The target is a peptidylprolyl isomerase from Bacteroidota, or possibly one domain of it: MKVEKNKLVSIAYKISEDEPNGEILVEITEDEPEEILYDDDMENLVFYSRLKGLSAGESFSFVLEPEDAFGEYDEDEIVESDLNEFADMTNVNAKDLTEDMYFTYNNDEGETDYFRVKSINHLENKIKLDFNHPYAGKKIKVEGKIIDVKEPEDK

The starting design is an 87-residue minibinder: MRRRRLALSREEIIERLRRAVEAGEKSVRLTTEDGVPLYILLSPGEYPSRKGRRAPSSLSGDESLPPGLDFPDIEELLEEIRRALRR

Folding the sequences together gives this model.
């Protein structure tokens, strides 16, 4: 049974930055594989399209450019705010704010969203907030294995 | 995507959130197991927002949650806590 439309596919894989000793970004182990329904939307995604035709027990390895992975980094997704106003609004002391902190909130549409602290300029009383995906702009290496391929139970 | 786990259990997170809501706090600080701070903003208000919605990436279709949260829908949980406290 092969990975193709209308199959339930269980996969284990590791994603790392594509560089020597690149940081591991995602790890899905064989003990807790990810199960997906392989449909037309999956075939349109580069990552999942690379799995088509594989069977249980087969391994895969490939590299993805950012646009085919977590997306390109977009400088327009950086928002600047007044530091003291941000600190007051969040009730977080400005001196305790550091780069790489995350904030989650409900936006005006009632959806959960998040941002990361990119930089803080205490002298100018400014903070830059980054709404990019944490792994945006990264070229990645994928290494993994097809754990199982089966028919969906709902038919 | 490997889920980054919060350092606290689900029950501990719920209790922390409940206390913060009861106290009228603006935010709760949580930490991932690998030490990344995450602030959950509780107060109604207009926070900075992204310019627009990013198209889904080939690896992720859900970009509404910060990396490292391992339970669904914090907003649903907060709403249930708020409703329970009004009783």
């Amino acid at each position: 049974m092969k990975v193709e439309k209308n199959k339930l596919v269980s996969i284990a894989y590791k994603i790392s930055e594509d560089e020597p000793n690149g940081e591991i970004l995602v790890e899905i182990t064989e003990d807790e594989p990810e199960e997906i329904l392989y449909d037309d939307d999956m075939e349109n995604l580069v990552f999942y399209s690379r799995l088509k035709g594989l069977s249980a027990g087969e391994s895969f390895s490939f590299v993805l450019e950012p646009e085919d992975a977590f997306g390109e980094y977009d400088e327009d997704e950086i928002v600047e705010s007044d530091l003291n106003e941000f600190a007051d609004m969040t009730n977080v002391n400005a001196k305790d704010l550091t780069e790489d902190m995350y904030f989650t909130y409900n936006n005006d549409e009632g959806e959960t969203d998040y941002f990361r602290v990119k930089s803080i300029n205490h002298l100018e009383n400014k903070i830059k907030l980054d709404f990019n995906h944490p792994y945006a702009g990264k070229k990645i290496k994928v290494e993994g294995k097809i754990i199982d391929v089966k028919e969906p139970e709902d038919k | 995507m490997r889920r980054r786990r919060l350092a606290l259990s689900r029950e501990e997170i719920i209790e922390r959130l409940r206390r913060a809501v009861e106290a009228g706090e603006k935010s709760v600080r949580l930490t991932t197991e690998d030490g990344v701070p995450l602030y959950i903003l509780l107060s109604p208000g207009e926070y900075p927002s992204r310019k627009g919605r990013r198209a889904p990436s080939s690896l992720s279709g859900d970009e509404s949650l910060p990396p490292g949260l391992d339970f669904p829908d914090i907003e649903e949980l907060l709403e249930e806590i708020r409703r329970a406290l009004r009783r």

The site centres on an exposed target strand that includes Tyr102, Phe103 and Thr104. The binder's second strand pairs with it through backbone hydrogen bonds. A long binder loop then passes the target's Met89 and Phe131 and reaches a nonpolar patch formed by Ile15, Phe47, Ala69 and Phe70. All structures and binding effects described here are computed, and none has been measured.

Each step applies mutations to the incumbent, the best binder so far, and is judged against it.

The first step combines p.Lys26Asn and p.Ile74His, and the predicted verdict is destabilizing for binding. Lys26, in a binder loop, hydrogen-bonds to the backbone of target Asp88 and rests against Asn91, while helical Ile74 has no lasting target contact. The variant cannot be placed on the target with confidence, so its contacts offer no explanation.

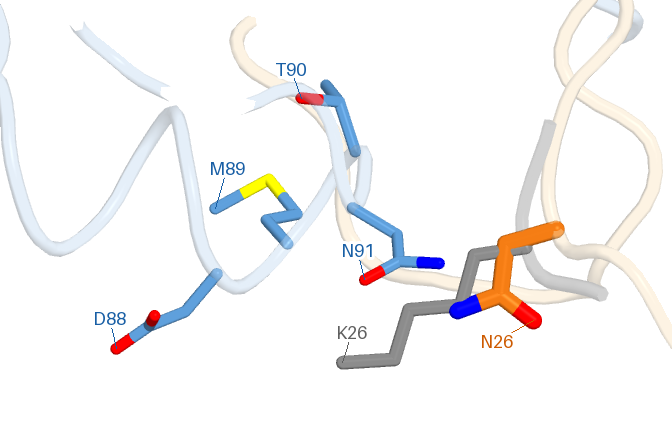
The p.Lys26Asn site near target Asp88, Met89, Thr90 and Asn91, with the old side chain gray, the new one orange and target residues blue. These views use one predicted model apiece and draw its polar contacts as dashes; the text goes by what most predictions agree on, which may be fewer bonds.

Think of p.Ser58Gly, p.Leu65Ala and p.Ala84Ile together as neutral for predicted binding. Loop residue Ser58 contacts target Leu45 and hydrogen-bonds to the backbones of Asp68 and Ala69, whereas glycine only skims this region. Ala65 settles against target Tyr114, binder Lys26 gains a salt bridge to Asp88, and position 84 stays outside the interface. Gains and losses may cancel, and the starting design remains the incumbent.

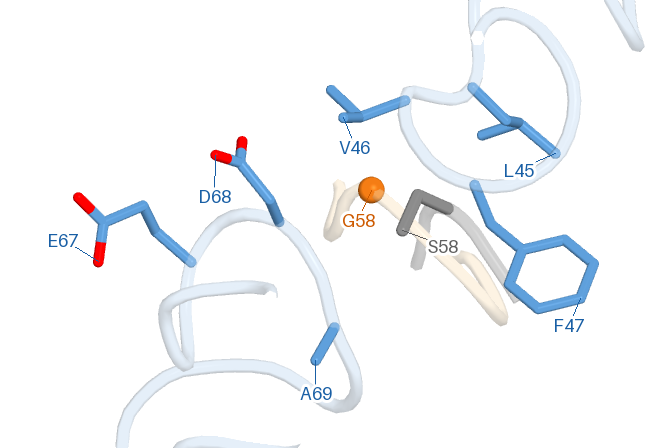
The p.Ser58Gly site beside target Leu45, Val46, Asp68 and Ala69.

The set p.Pro37Ile, p.Glu46Lys and p.Ser49Lys seems to enhance predicted affinity. In the binder's pairing strand, isoleucine keeps proline's contact with target Met101 and its backbone bond to Tyr102, and is generally better suited to a strand. In the loop, position 46 still only grazes target Met89, but Lys49 forms a salt bridge to Asp108 that serine could not. Added positive charge plausibly suits this acidic target, though no single mutation can be credited. All three are carried forward.

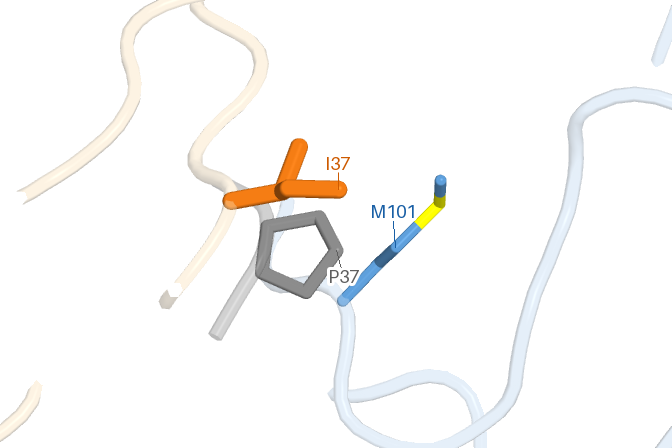
The p.Pro37Ile site next to target Met101.

With p.Glu75His and p.Leu77Ile, both in the binder's second helix, the calculation suggests help for binding. Glu75 hardly reaches target Thr112. Histidine hydrogen-bonds to Thr104 and lies against it, Tyr105, Asn106 and Thr112, as befits a ring that offers both a flat face and polar nitrogens. Position 77 has no persistent contact either way, so histidine is the likelier contributor, although it is not tested alone. Both mutations join the incumbent.

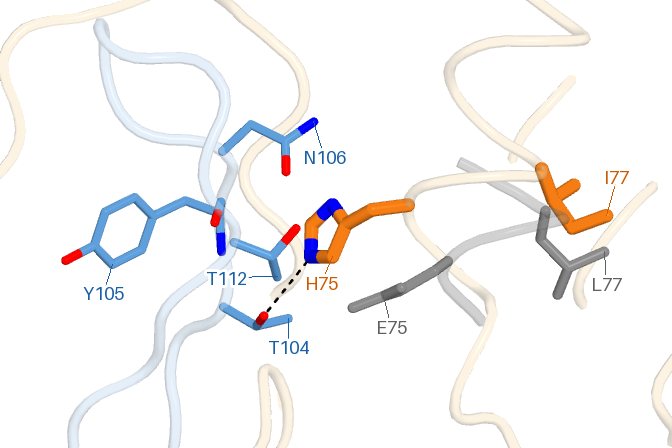
The p.Glu75His and p.Leu77Ile sites with target Thr104, Tyr105, Asn106 and Thr112, the old binder overlaid on the new pose.

If p.Tyr47Ile, p.Gly52Tyr and p.Pro66Gly are applied to the binder loop, binding is expected to go down. Ile47 retains the tyrosine's partners, target Met89 and Tyr105, but neighbouring Pro48 loses its backbone bond to Tyr105. Tyr52 leans on target Glu77 in place of glycine's backbone hydrogen bond. Gly66 gives up proline's packing against target Tyr102 and Tyr114, and may also loosen the loop.

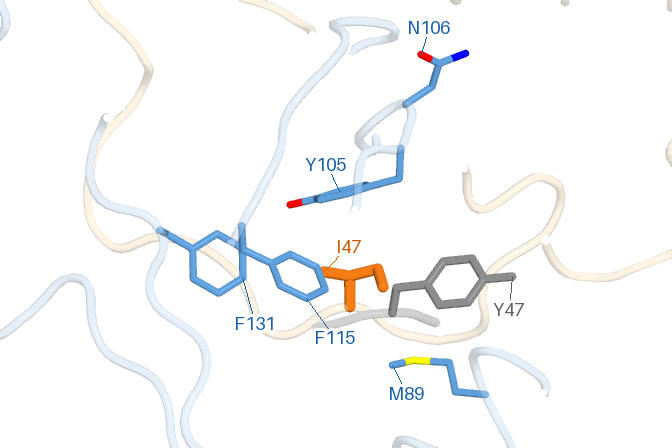
The p.Tyr47Ile site among target Met89, Tyr105, Asn106, Phe115 and Phe131.

Binding-wise, the variant with p.Pro67Phe and p.His75Glu is predicted to be essentially unchanged. Glu75 hydrogen-bonds to target Asn106 but lacks histidine's wider contacts. In the loop, Pro67 meets target His133 and Pro134, while the larger phenylalanine spans Tyr102, Pro134 and Tyr135. This new aromatic contact may offset the loss at position 75. The incumbent stays.

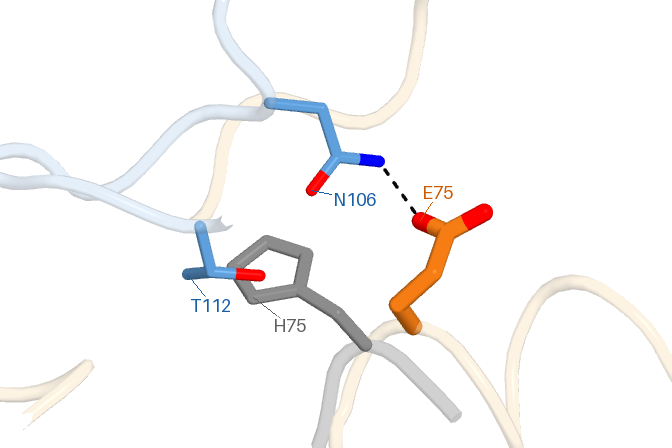
The p.His75Glu site with target Asn106 and Thr112, the old binder overlaid on the new pose.

For p.Tyr39Asp with p.Arg54Gln, the computed verdict is strongly destabilizing for binding. In the pairing strand, Tyr39 covers target Val92, Met101 and Phe103. Aspartate keeps the backbone bonds but reaches only Phe103, placing a charge on a nonpolar surface. In the loop, Arg54 forms a salt bridge with target Asp113 and hydrogen-bonds to the backbones of Tyr114 and Phe131, and glutamine holds none of these. The pose shifts, and either loss could account for much of the damage.

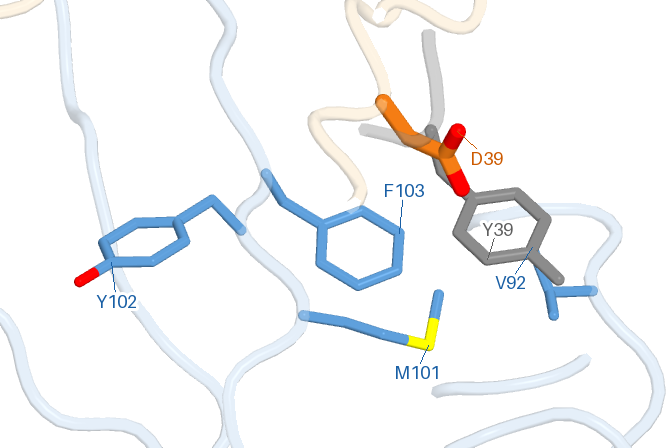
The p.Tyr39Asp site against target Val92, Met101, Tyr102 and Phe103.

The pairing of p.Leu65Ala and p.His75Glu amounts to a downgrade in predicted binding. In the incumbent, binder Leu65 and His75 both touch target Thr104. Alanine merely brushes Tyr114, and glutamate engages only Asn106 and Thr112. Each mutation has appeared in a neutral combination, so the cost here may come from withdrawing both side chains from Thr104 at once.

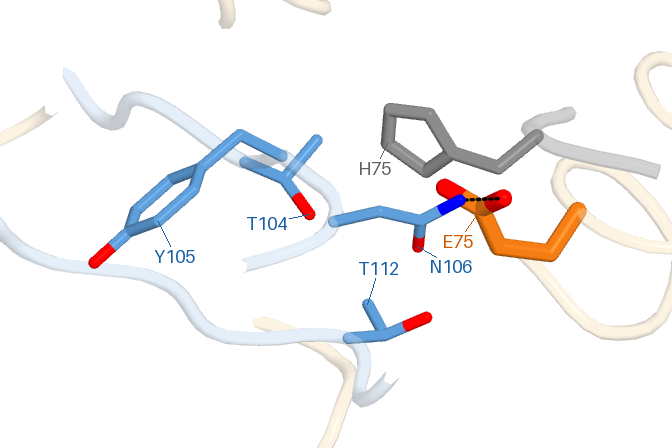
The p.His75Glu site beside target Thr104, Tyr105, Asn106 and Thr112.

Together, p.Leu38Phe, p.Tyr39Phe and p.Lys49Ser seem to leave modelled affinity intact. Phe39 reproduces the tyrosine's contacts, suggesting that the ring matters more than the hydroxyl. Its strand neighbour Phe38 keeps target Tyr102 but loses Thr104, and binder Leu65 moves from Thr104 to Thr112. Ser49 gives up the salt bridge to target Asp108, which therefore looks dispensable in this setting. None of the three is adopted.

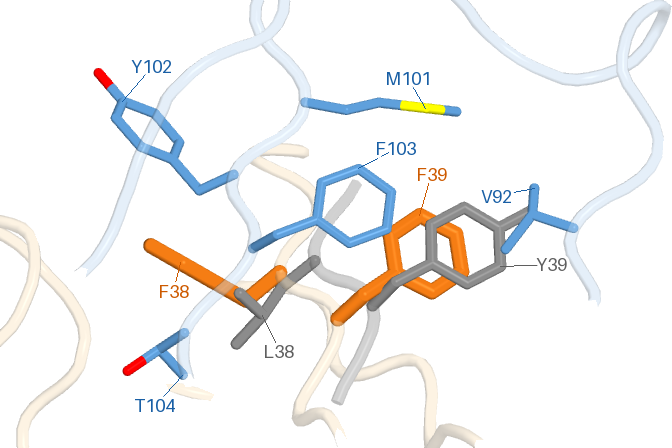
The p.Tyr39Phe and p.Leu38Phe sites along target Val92, Met101, Tyr102, Phe103 and Thr104.

For p.Leu38Tyr, p.Lys49Ser and p.His75Glu, the prediction is that they hurt binding. Tyr38 touches only target Tyr102, Ser49 again lacks the salt bridge, and Glu75 merely rests against Asn106. Binder positions 38, 65 and 75 all lose target Thr104, and Ser64 and Pro66 lose contacts too. The extra loss of histidine may be what separates this result from the previous one.

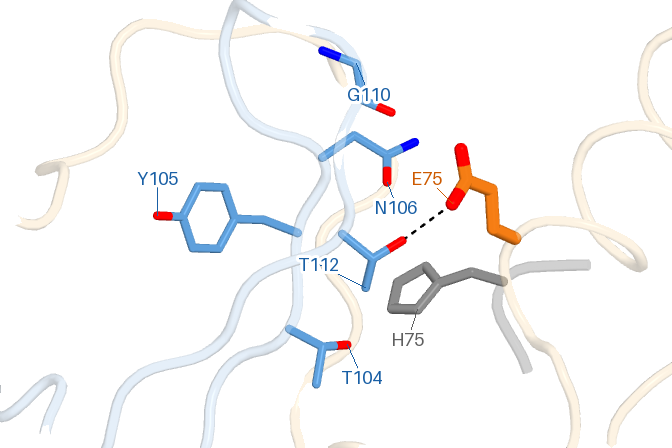
The p.His75Glu site with target Thr104, Tyr105, Asn106, Gly110 and Thr112.

If the binder takes p.Arg50Leu and p.His75Ile, predicted binding falls. Loop residue Arg50 both lies against target Phe131 and forms a salt bridge with Asp113, and leucine preserves only the nonpolar contact. Ile75 touches target Asn106 and Thr112 but cannot replace the hydrogen bond to Thr104. The pose shifts, and binder Pro48 leaves Met89 and Leu129. Hydrophobic bulk appears to be a poor substitute for this pair of polar side chains.

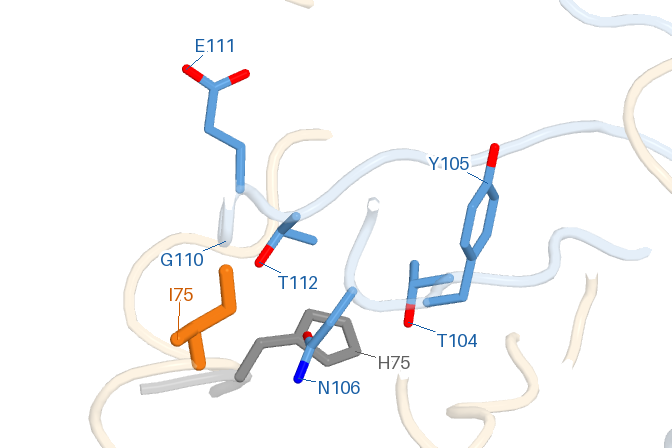
The p.His75Ile site with target Thr104, Tyr105, Asn106 and Thr112.

In binding terms, the variant carrying p.Tyr47Leu, p.Gly52Arg and p.Ser58Gly is computed to be about level. Leu47 keeps target Tyr105 and trades Met89 for Phe86. Arg52 retains the backbone bond to target Glu77 and adds salt bridges to it and Asp74. Gly58 keeps only the backbone bond to Ala69. The new charge pairs may balance the losses, and the incumbent is retained.

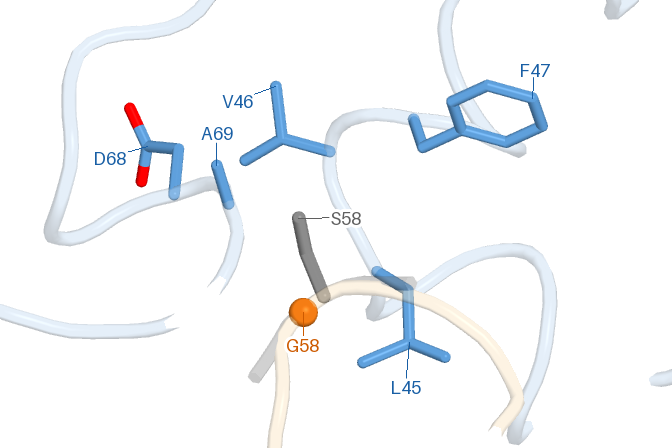
The p.Ser58Gly site near target Leu45, Val46, Phe47, Asp68 and Ala69.

The strand mutations p.Leu38Lys and p.Ile40Met receive a predicted verdict of destabilizing for binding. Leu38 lies across target Tyr102 and Thr104, whereas lysine scarcely meets Tyr102. Met40 keeps isoleucine's contact with Thr104, but binder Ser58, Ser64 and Leu65 each lose a contact. Flexible side chains may support the strand and nearby loop less well than branched hydrophobic ones.

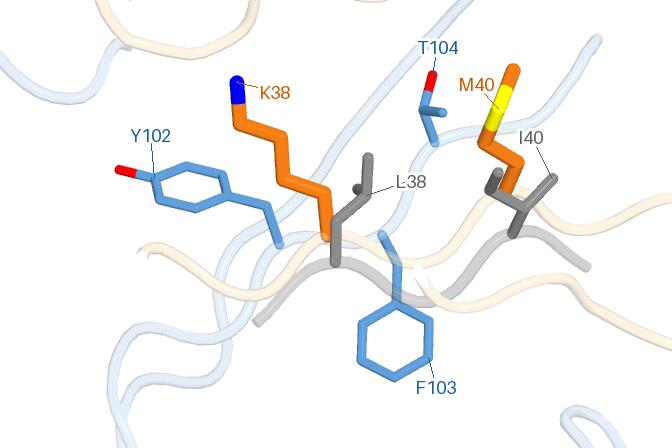
The p.Leu38Lys and p.Ile40Met sites opposite target Tyr102, Phe103 and Thr104.

Think of p.Leu38Ile, p.Ile40Tyr and p.His75Met as a downgrade to modelled binding. Tyr40 still contacts target Thr104, but Ile38 keeps only Tyr102, and Met75 touches Tyr105 and Asn106 without a hydrogen bond. Binder Leu65 also leaves Thr104. Thinner coverage of that threonine is again a plausible cause.

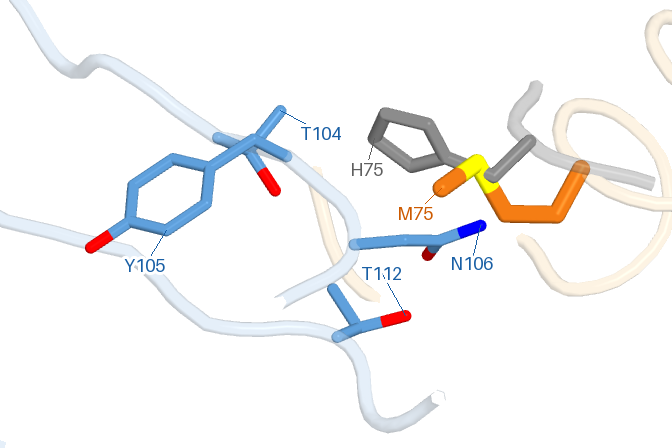
The p.His75Met site beside target Thr104, Tyr105, Asn106 and Thr112.

The combination of p.Leu38Phe and p.Ala55Arg appears to leave predicted affinity where it is. Phe38 stays on target Tyr102, and although it and Ile40 lose Thr104, binder Pro66 picks that contact up. In the loop, Ala55 grazes target Gly71 and arginine finds no stable partner, so extra positive charge brings no evident benefit here. The incumbent stands.

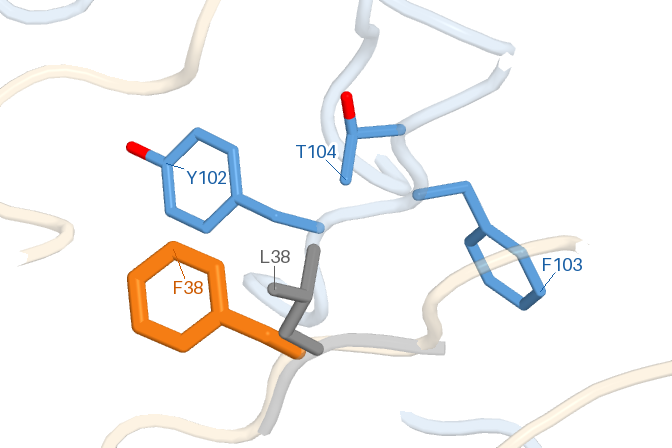
The p.Leu38Phe site facing target Tyr102, Phe103 and Thr104.

With p.Arg50Trp and p.Leu59Glu, the calculation points to harm to binding. Trp50 forfeits the salt bridge to target Asp113 but spreads over a hydrophobic cluster including Phe86, Met89, Phe115 and Phe131. Loop residue Leu59 occupies the target's Ile15, Phe47, Ala69 and Phe70 patch, which glutamate abandons, probably because charge is costly to bury. The pose shifts, and binder Leu65 moves onto part of the patch. Tryptophan's own effect cannot be separated from these losses.

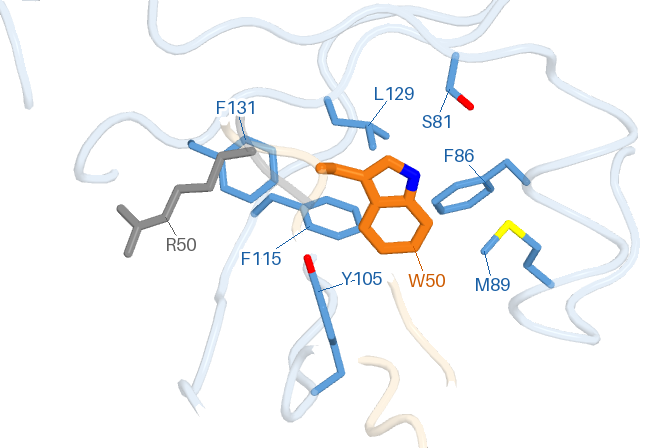
The p.Arg50Trp site among target Phe86, Met89, Tyr105, Phe115, Leu129 and Phe131, the old binder overlaid on the new pose.

If p.Arg53Lys and p.Glu63Asp are applied, binding is expected to stay flat. Both loop mutations conserve charge at the fringe of the interface, where position 53 only skims target Glu77 and position 63 only skims Tyr114, before and after. Binder Ser57 loses its hydrogen bond to the Ala69 backbone without evident cost. Neither mutation is kept.

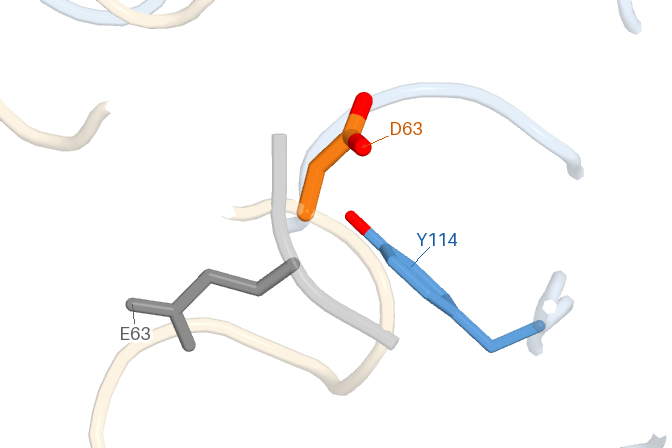
The p.Glu63Asp site near target Tyr114.

Binding-wise, the variant with p.Ile37Met and p.Arg50Lys is predicted to be impaired. Met37 preserves the contacts with target Met101 and Tyr102. Lys50 still meets Phe131 but, despite its charge, loses the salt bridge to Asp113. Arginine's longer reach and broad guanidinium group may be needed to engage both, though methionine could share the blame.

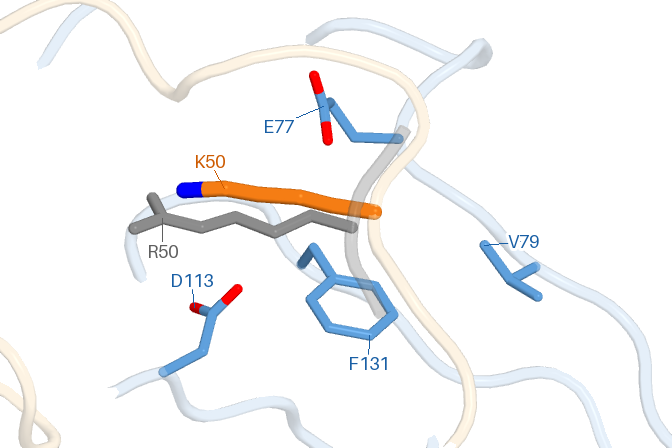
The p.Arg50Lys site with target Glu77, Val79, Asp113 and Phe131.

The best design overall is the incumbent from the fourth step, carrying p.Pro37Ile, p.Glu46Lys, p.Ser49Lys, p.Glu75His and p.Leu77Ile. Its interface is modelled with confidence, and its predicted binding is far better than that of the starting design.

Its sequence is: MRRRRLALSREEIIERLRRAVEAGEKSVRLTTEDGVILYILLSPGKYPKRKGRRAPSSLSGDESLPPGLDFPDIHEILEEIRRALRR

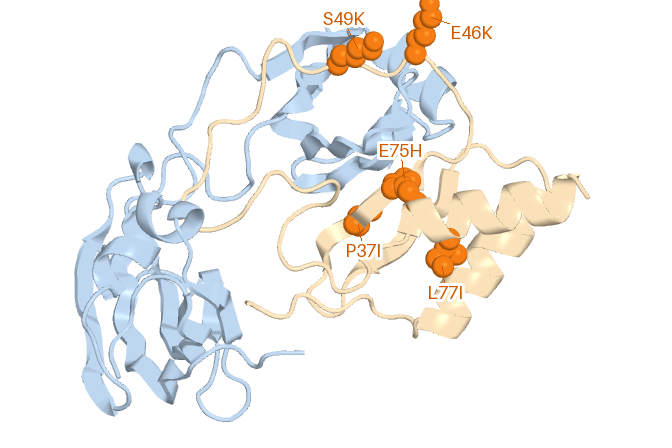
The final complex, with the target pale blue, the binder pale orange and side chains that differ from the start as orange spheres.

Against this target, the predictions favor a binder strand at positions 37 to 41 that pairs with target Tyr102 and Thr104 and presents largely hydrophobic side chains. Position 39 suits an aromatic ring over target Val92, Met101 and Phe103, and position 38 suits leucine or phenylalanine. Histidine is the preferred residue at binder position 75, hydrogen-bonding to Thr104 with Leu65 packed against the same threonine. In the loop, they favor arginines at 50 and 54 to engage target Asp113, and leucine at 59 for the patch around Phe47 and Phe70. Binder positions 49, 53, 55, 58 and 63 look more forgiving.

Because the mutations come in groups, these preferences are inferences. The predictions argue against acidic residues at 39 or 59, against giving up either arginine, and against stripping several contacts from target Thr104 at once.